The target is a DUF1905 domain-containing protein from Cryobacterium, with this sequence: MGPTFTFTAALWEYSGTGAWFFVSVPADQAEDIRTLTDGRRGGFGSVKVAAALNRSRWSTSLFPSSEEGTFVLPVKKAIRQAEGVGAGDPVTIVLELLL

The starting design is a helical minibinder of 90 residues: NREGDRKVSEEELDRLYERIYRRVYRQFLREEGREDTPELREKLYRVYEEARRRARREFRRKGYKLGYLPEGLRDFEFMLKVFFFFAMQQ

The two are predicted to dock like this:
Amino acid sequence: MGPTFTFTAALWEYSGTGAWFFVSVPADQAEDIRTLTDGRRGGFGSVKVAAALNRSRWSTSLFPSSEEGTFVLPVKKAIRQAEGVGAGDPVTIVLELLL
Amino acid sequence: NREGDRKVSEEELDRLYERIYRRVYRQFLREEGREDTPELREKLYRVYEEARRRARREFRRKGYKLGYLPEGLRDFEFMLKVFFFFAMQQ
């Protein structure tokens, strides 16, 4: 129902955690997301999304990252295990903004 | 470079982490429309303690060098915000 975005990006591990993995949203799509969510973002500038990776579907939030210069999507361990993906692997993500 | 090789003490780091925690906690209450209660404070302080342990480990890996401090504090603040968010999903 809400705006949908699809992209492929490499999964990356957040340094020093061992527990958190993310994908970065491409800059052009991040700009669109910023425009569509202006005035409608959650805590810490977050954007609620429904995410899909292969057969896995889950609800989470995008977080703005000044270091990455874009939004980042957390990919929790259960999803990584179910889909057999790890750091460096390209993943194709479908996001639906939950406005 | 000499200034980047100076070390930050663990006491100085703890003070900086706690200052960031207090700011982030207040921001969280404000942005989520929540009241400061003992239960919420205890829950999020435990989250802060976990985030601090991980941040300290990374700082140790970097040799406690002052030159890493800006990056280390930004990483800590980001991690803390993400941890707060996940804690409230449970």
């Amino acid at each position: 129902m809400g705006p949908t975005f699809t992209f492929t990006a490499a999964l990356w591990e957040y340094s020093g955690t061992g527990a958190w993995f993310f994908v970065s949203v491409p800059a052009d799509q991040a700009e669109d997301i910023r425009t569509l969510t202006d005035g409608r973002r959650g805590g810490f500038g977050s954007v609620k999304v429904a995410a899909a990776l292969n057969r896995s579907r889950w609800s989470t939030s995008l977080f703005p990252s000044s270091e990455e210069g874009t939004f980042v999507l957390p990919v929790k361990k259960a999803i990584r295990q179910a889909e057999g993906v790890g750091a460096g692997d390209p993943v194709t993500i479908v996001l639906e903004l939950l406005l | 470079n000499r200034e980047g090789d100076r070390k930050v003490s663990e006491e100085e780091l703890d003070r900086l982490y706690e200052r960031i925690y207090r700011r982030v906690y207040r921001q969280f209450l404000r942005e989520e429309g929540r009241e400061d209660t003992p239960e919420l404070r205890e829950k999020l302080y435990r989250v802060y303690e976990e985030a601090r342990r991980r941040a300290r480990r990374e700082f140790r890996r970097k040799g406690y060098k002052l030159g890493y401090l800006p990056e280390g504090l930004r990483d800590f603040e980001f991690m803390l915000k993400v941890f707060f968010f996940f804690a409230m999903q449970q």

The site on the target combines strands and loops. The strands display the aromatic rings of Tyr14, Trp20, Phe22 and Phe63, along with the polar Thr60 and Ser61. The loops contribute Ser15, Lys76 and a glycine-rich stretch in which Phe44 sits between Gly43 and Gly45. All the structures and binding effects described here are predicted by computation, not measured in a laboratory. Each trial mutates the best design so far, called the working design, and is compared with it.

Trial 1 changes aspartate 75 to lysine in the binder's third helix, and the variant ranks higher. The starting design cannot be placed on the target with confidence, whereas Lys75 now lies against the target's Tyr14 and hydrogen bonds to its Ser15. Lysine's long hydrocarbon stem plausibly suits an aromatic neighbour better than a short carboxylate does. This variant becomes the working design.

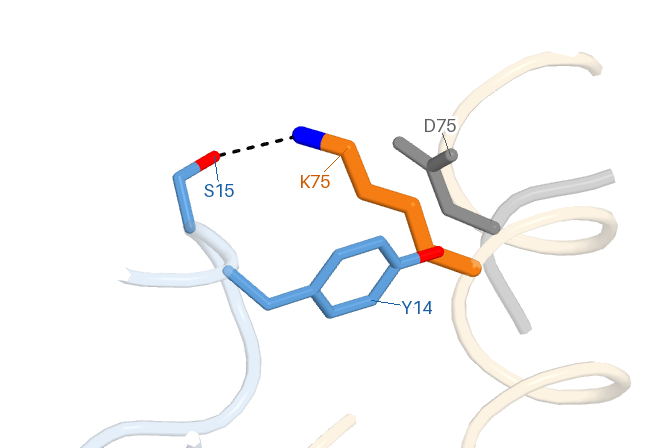
Aspartate 75 to lysine, with the old side chain in gray, the new one in orange and the target's Tyr14 and Ser15 in blue. These views use one predicted model apiece and draw its polar contacts as dashes; only those that persist from model to model count as bonds in the text.

Trial 2 changes valine 24 to phenylalanine and glutamate 31 to methionine, both in the first helix, for a predicted loss. In the working design, Val24 touches the target's Phe44 and Glu31 hydrogen bonds to that residue's backbone. The variant has no reliable placement and is dropped. A larger ring may crowd the loop, and methionine is a poor hydrogen bond acceptor, so either mutation could be responsible.

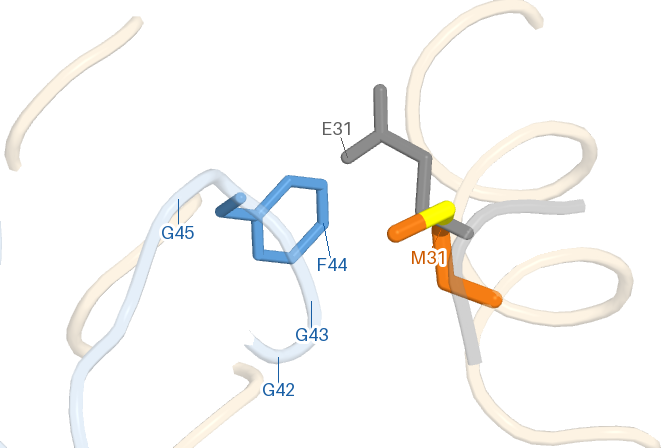
Glutamate 31 to methionine, beside the target loop from Gly42 to Gly45.

Trial 3 pairs lysine 75 to threonine with phenylalanine 86 to isoleucine in the third helix, and ranks about level, so the working design stays. Thr75 keeps the contact with target Tyr14 but loses the bond to Ser15, while Ile86 keeps target Trp20 but loses Pro74. The binder's Arg54 also gives up a hydrogen bond to the backbone of target Thr17. Unless the mutations offset each other, the first trial's gain may owe more to removing aspartate than to adding a positive charge.

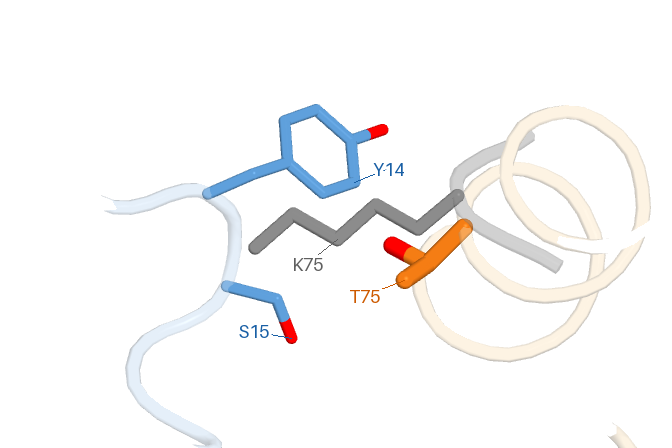
Lysine 75 to threonine, with the target's Tyr14 and Ser15.

In trial 4, leucine 16 to histidine and phenylalanine 84 to isoleucine leave predicted affinity essentially unchanged. Position 16, in the first helix, makes no lasting target contact with either side chain. In the third helix, Ile84 gains a contact with target Phe44, while the binder's Phe85 lets go of that ring and meets target Ser61. The packing seems merely redistributed, and neither mutation is kept.

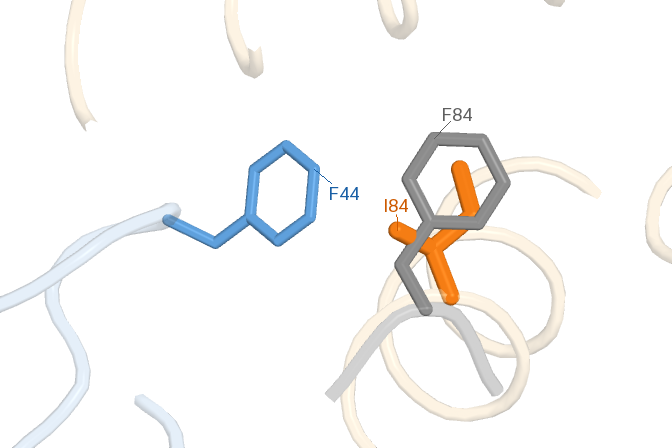
Phenylalanine 84 to isoleucine, next to the target's Phe44.

Trial 5 makes two mutations in the first helix, glutamate 31 to lysine and glutamate 32 to aspartate, and scores below the working design. The glutamates hydrogen bond to the target backbone at Phe44 and Gly43 respectively, and with both replaced, the binder's position becomes uncertain. Lysine's side chain cannot accept a bond from a backbone amide, and aspartate may be too short to reach one. Both glutamates stay.

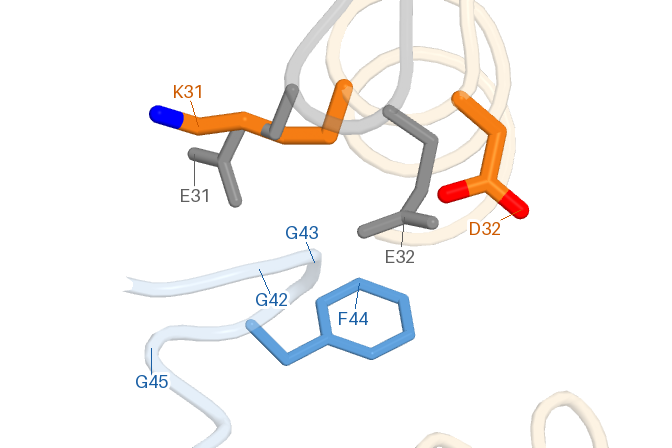
Glutamate 31 to lysine and glutamate 32 to aspartate, with the target's Gly42, Gly43, Phe44 and Gly45.

Trial 6 changes phenylalanine 85 to isoleucine in the third helix, and predicted affinity rises sharply. Phe85 touches the target's Gly43, Phe44, Ser46 and Phe63, and Ile85 keeps all but Ser46. Elsewhere on the binder, Phe84 now meets target Phe44 and Gln89 hydrogen bonds to target Ser61, although Arg54 loses its bond to target Thr17. A smaller side chain that is still hydrophobic probably lets the helix settle more snugly. Ile85 joins the working design.

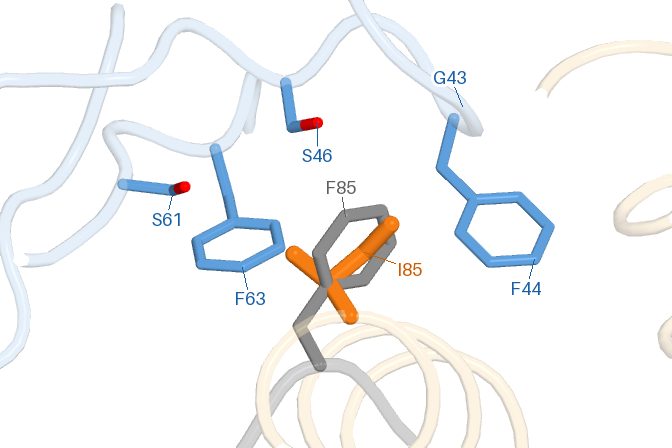
Phenylalanine 85 to isoleucine, among the target's Gly43, Phe44, Ser46, Ser61 and Phe63.

Trial 7 combines lysine 75 to threonine with lysine 81 to phenylalanine, and ranks far lower. In the working design, these third-helix lysines rest against the target's Tyr14 and Phe44 respectively, but the variant yields no dependable complex and is discarded. Because threonine 75 is tolerated in trial 3, suspicion falls on position 81, where a rigid ring may not fit in place of a flexible chain. That mutation is not tested alone, however.

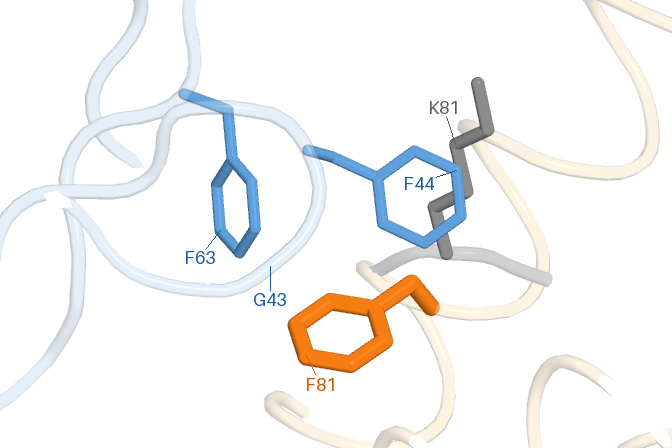
Lysine 81 to phenylalanine, with the target's Gly43, Phe44 and Phe63.

Trial 8, glutamate 32 to lysine, gives a predicted loss. The binder's Glu32 sits against target Gly43 and hydrogen bonds to its backbone, whereas Lys32 only grazes Gly42 and Gly43. Glycine leaves its backbone accessible, and a carboxylate appears to be the better partner for it here. This single mutation shows that position 32 matters in its own right, and the glutamate is retained.

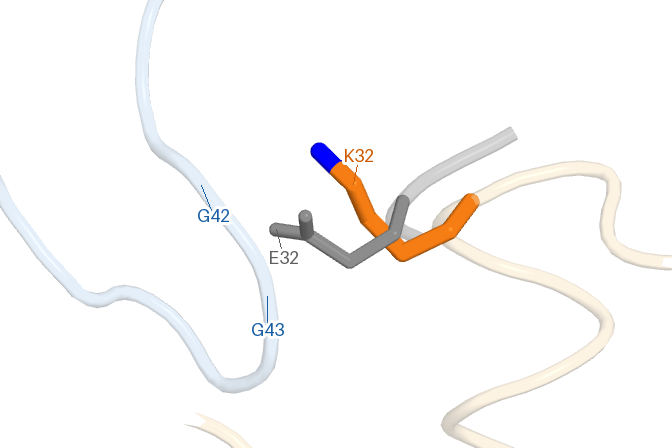
Glutamate 32 to lysine, beside the target's Gly42 and Gly43.

Trial 9 changes glutamate 31 to lysine and, in the second helix, arginine 61 to glutamate, and predicted affinity falls steeply. Neither new side chain holds a target contact. The bond to the backbone of target Phe44 disappears, and the binder's Gln27 and Glu32 lose their packing against the same loop. Since Arg61 only brushes target Gly16, the disturbed first helix is the likelier cause. The working design stands.

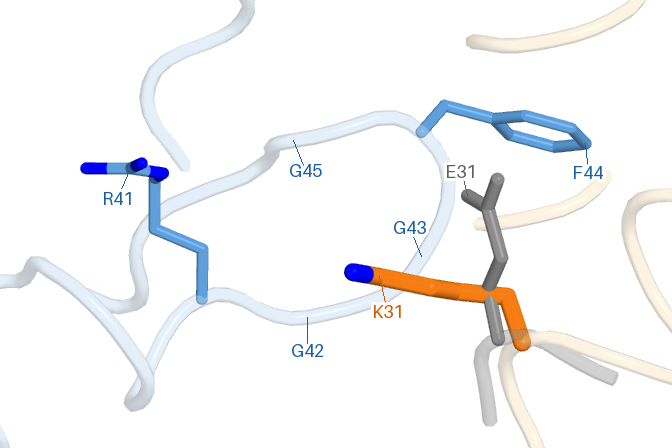
Glutamate 31 to lysine, with the target's residues from Arg41 to Gly45.

In trial 10, phenylalanine 83 to methionine and phenylalanine 86 to aspartate bring a predicted gain. Both third-helix positions touch target Trp20 before and after. Asp86 gives up the old ring's contacts with the target's Phe63 and Pro74 but forms a salt bridge with its Lys76, and the binder's Arg54 comes to rest on target Ala19. The charge pair is an attractive explanation, though methionine's flexibility may also help. Both mutations are carried forward.

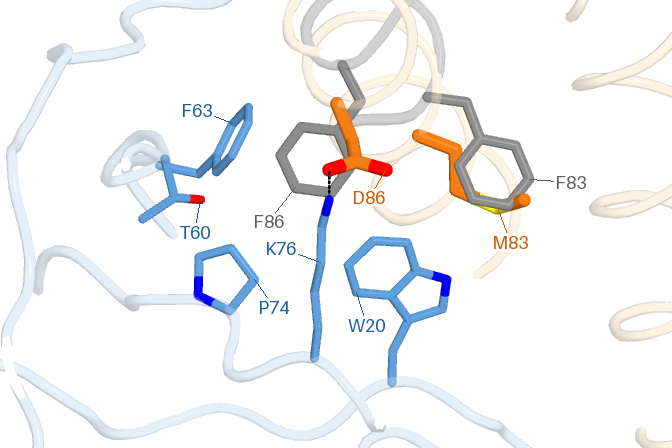
Phenylalanine 86 to aspartate and phenylalanine 83 to methionine, with the target's Trp20, Thr60, Phe63, Pro74 and Lys76.

Trial 11 shortens glutamine 89 to asparagine, near the end of the third helix, with no appreciable change in rank. Gln89 lies against target Thr60 and hydrogen bonds both to its backbone and to target Ser61, while Asn89 makes no persistent contact. The contacts alone do not explain the tie, although exposed hydrogen bonds often add little because water can replace them. Gln89 stays.

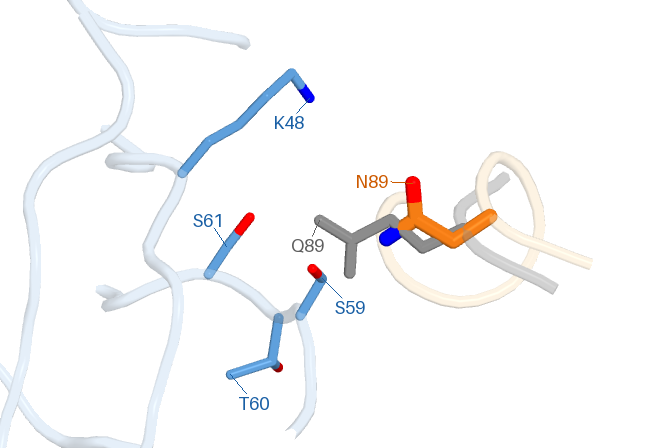
Glutamine 89 to asparagine, near the target's Lys48, Ser59, Thr60 and Ser61.

Trial 12 changes phenylalanine 84 to serine and scores about even with the working design, which is kept. The binder's Phe84 leans on target Phe44, which the small serine scarcely reaches. Together with trial 4, this suggests that position 84 is peripheral, perhaps because several other binder side chains already cover that ring.

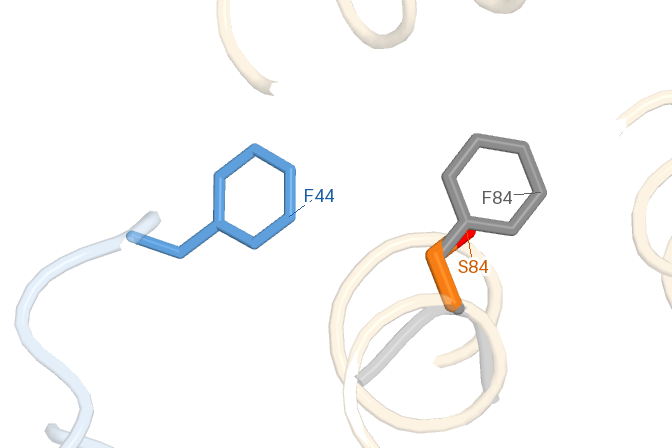
Phenylalanine 84 to serine, beside the target's Phe44.

Trial 13 couples phenylalanine 84 to leucine with isoleucine 85 to asparagine, for a large predicted loss. Leu84 has no stable target contact. Asn85 still touches target Phe63 and adds a hydrogen bond to Ser61, but loses Gly43 and Phe44, while the binder's Glu31 picks up a contact with target Gly43. Given the tolerance at position 84, the likely cost is a polar amide at the largely hydrophobic position 85. Neither mutation is adopted.

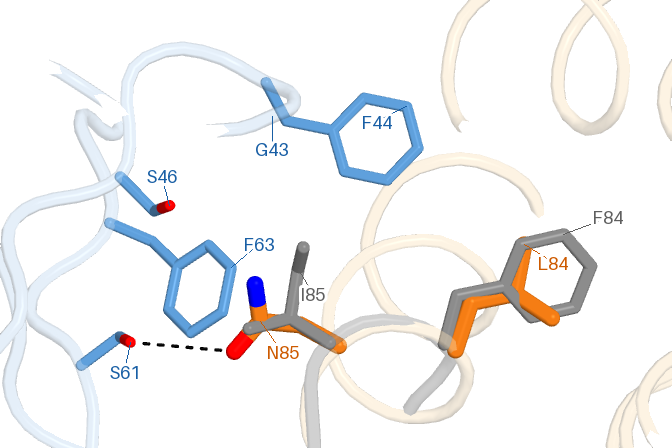
Isoleucine 85 to asparagine and phenylalanine 84 to leucine, with the target's Gly43, Phe44, Ser46, Ser61 and Phe63.

With glutamate 31 to arginine and arginine 61 to leucine, trial 14 scores far below the working design and is set aside. Leu61 loses only faint contacts with the target's Gly16 and Thr17. Arg31 loses the backbone bond to target Phe44, and the binder's Gln27 again slips off that residue. The resemblance to trial 9 suggests that this loop needs a hydrogen bond acceptor at binder position 31, although that position is never mutated alone.

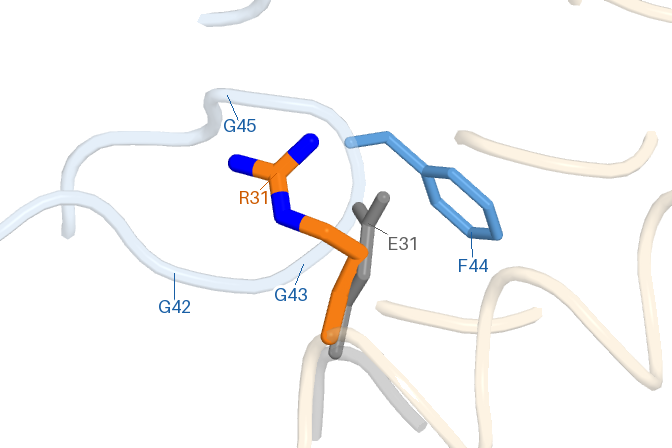
Glutamate 31 to arginine, alongside the target loop from Gly42 to Gly45.

Trial 15 changes phenylalanine 78 to leucine and lysine 81 to phenylalanine, and ranks far lower. In the working design, Phe78 reaches from the third helix to the target's Tyr14, Phe22, Phe63, Ser65 and Val72, while Lys81 lies against its Phe44. The variant cannot be positioned reliably. Leucine may underfill the aromatic patch, but phenylalanine 81 also features in the steep loss of trial 7, so the blame cannot be divided. Both original residues stay.

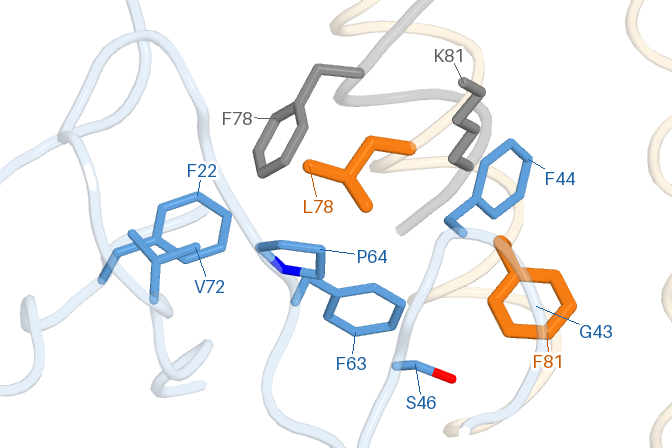
Phenylalanine 78 to leucine and lysine 81 to phenylalanine, with target residues including Phe22, Phe44, Phe63 and Val72.

In trial 16, phenylalanine 28 to tryptophan in the first helix accompanies arginine 57 to threonine in the second, and predicted affinity falls. Trp28 touches target Phe44 as Phe28 does, and Thr57 loses only a glancing contact with target Thr17. These contacts offer no clear explanation, though the bulkier indole may fit less comfortably. The working design is unchanged.

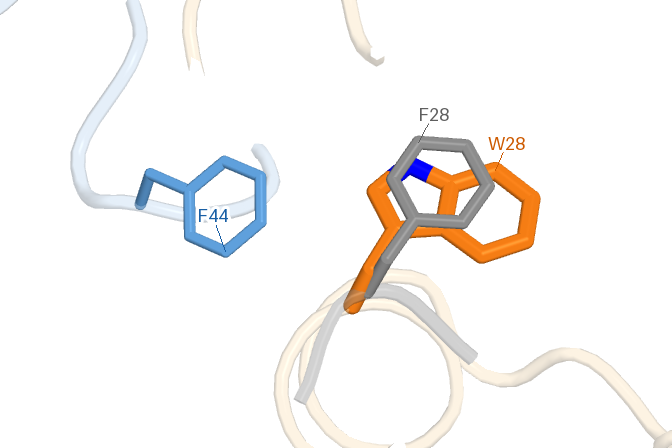
Phenylalanine 28 to tryptophan, next to the target's Phe44.

The best design overall is the one from trial 10, which ranks far higher than the start and has a confidently predicted interface. It carries aspartate 75 to lysine, phenylalanine 83 to methionine, phenylalanine 85 to isoleucine and phenylalanine 86 to aspartate.

Its sequence is: NREGDRKVSEEELDRLYERIYRRVYRQFLREEGREDTPELREKLYRVYEEARRRARREFRRKGYKLGYLPEGLRKFEFMLKVMFIDAMQQ

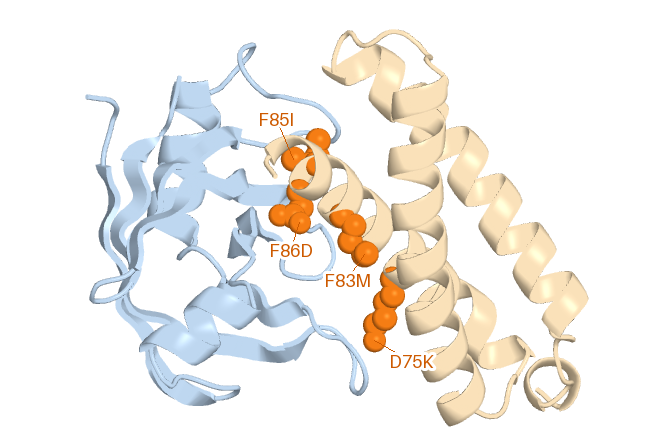
The whole final complex, with the target in pale blue, the binder in pale orange and the side chains that differ from the start as orange spheres.

Against this target, the predictions favor a binder that covers the aromatic strands with hydrophobic side chains. The binder's Phe78, Met79, Val82 and Met83 do this from the third helix, between them meeting the target's Tyr14, Trp20, Phe22 and Phe63. Binder position 85 does best with a compact hydrophobic residue, isoleucine, touching both target Phe44 and Phe63. At position 75, lysine or apparently threonine suits target Tyr14, and aspartate at 86, tested together with methionine at 83, offers a partner for target Lys76.

The predictions also favor holding the target's glycine-rich loop by both ring and backbone. The binder's Val24, Gln27, Phe28 and Lys81 surround target Phe44, while glutamates at 31 and 32 hydrogen bond to the loop's main chain. Binder positions 16, 84 and 89 tolerate the substitutions tried. The choices to avoid are aspartate at 75, lysine at 32 and phenylalanine at 85 and, on the less certain evidence of paired mutations, a positive charge at 31, a polar residue at 85, a smaller one at 78, and added aromatic bulk at 24, 28 or 81.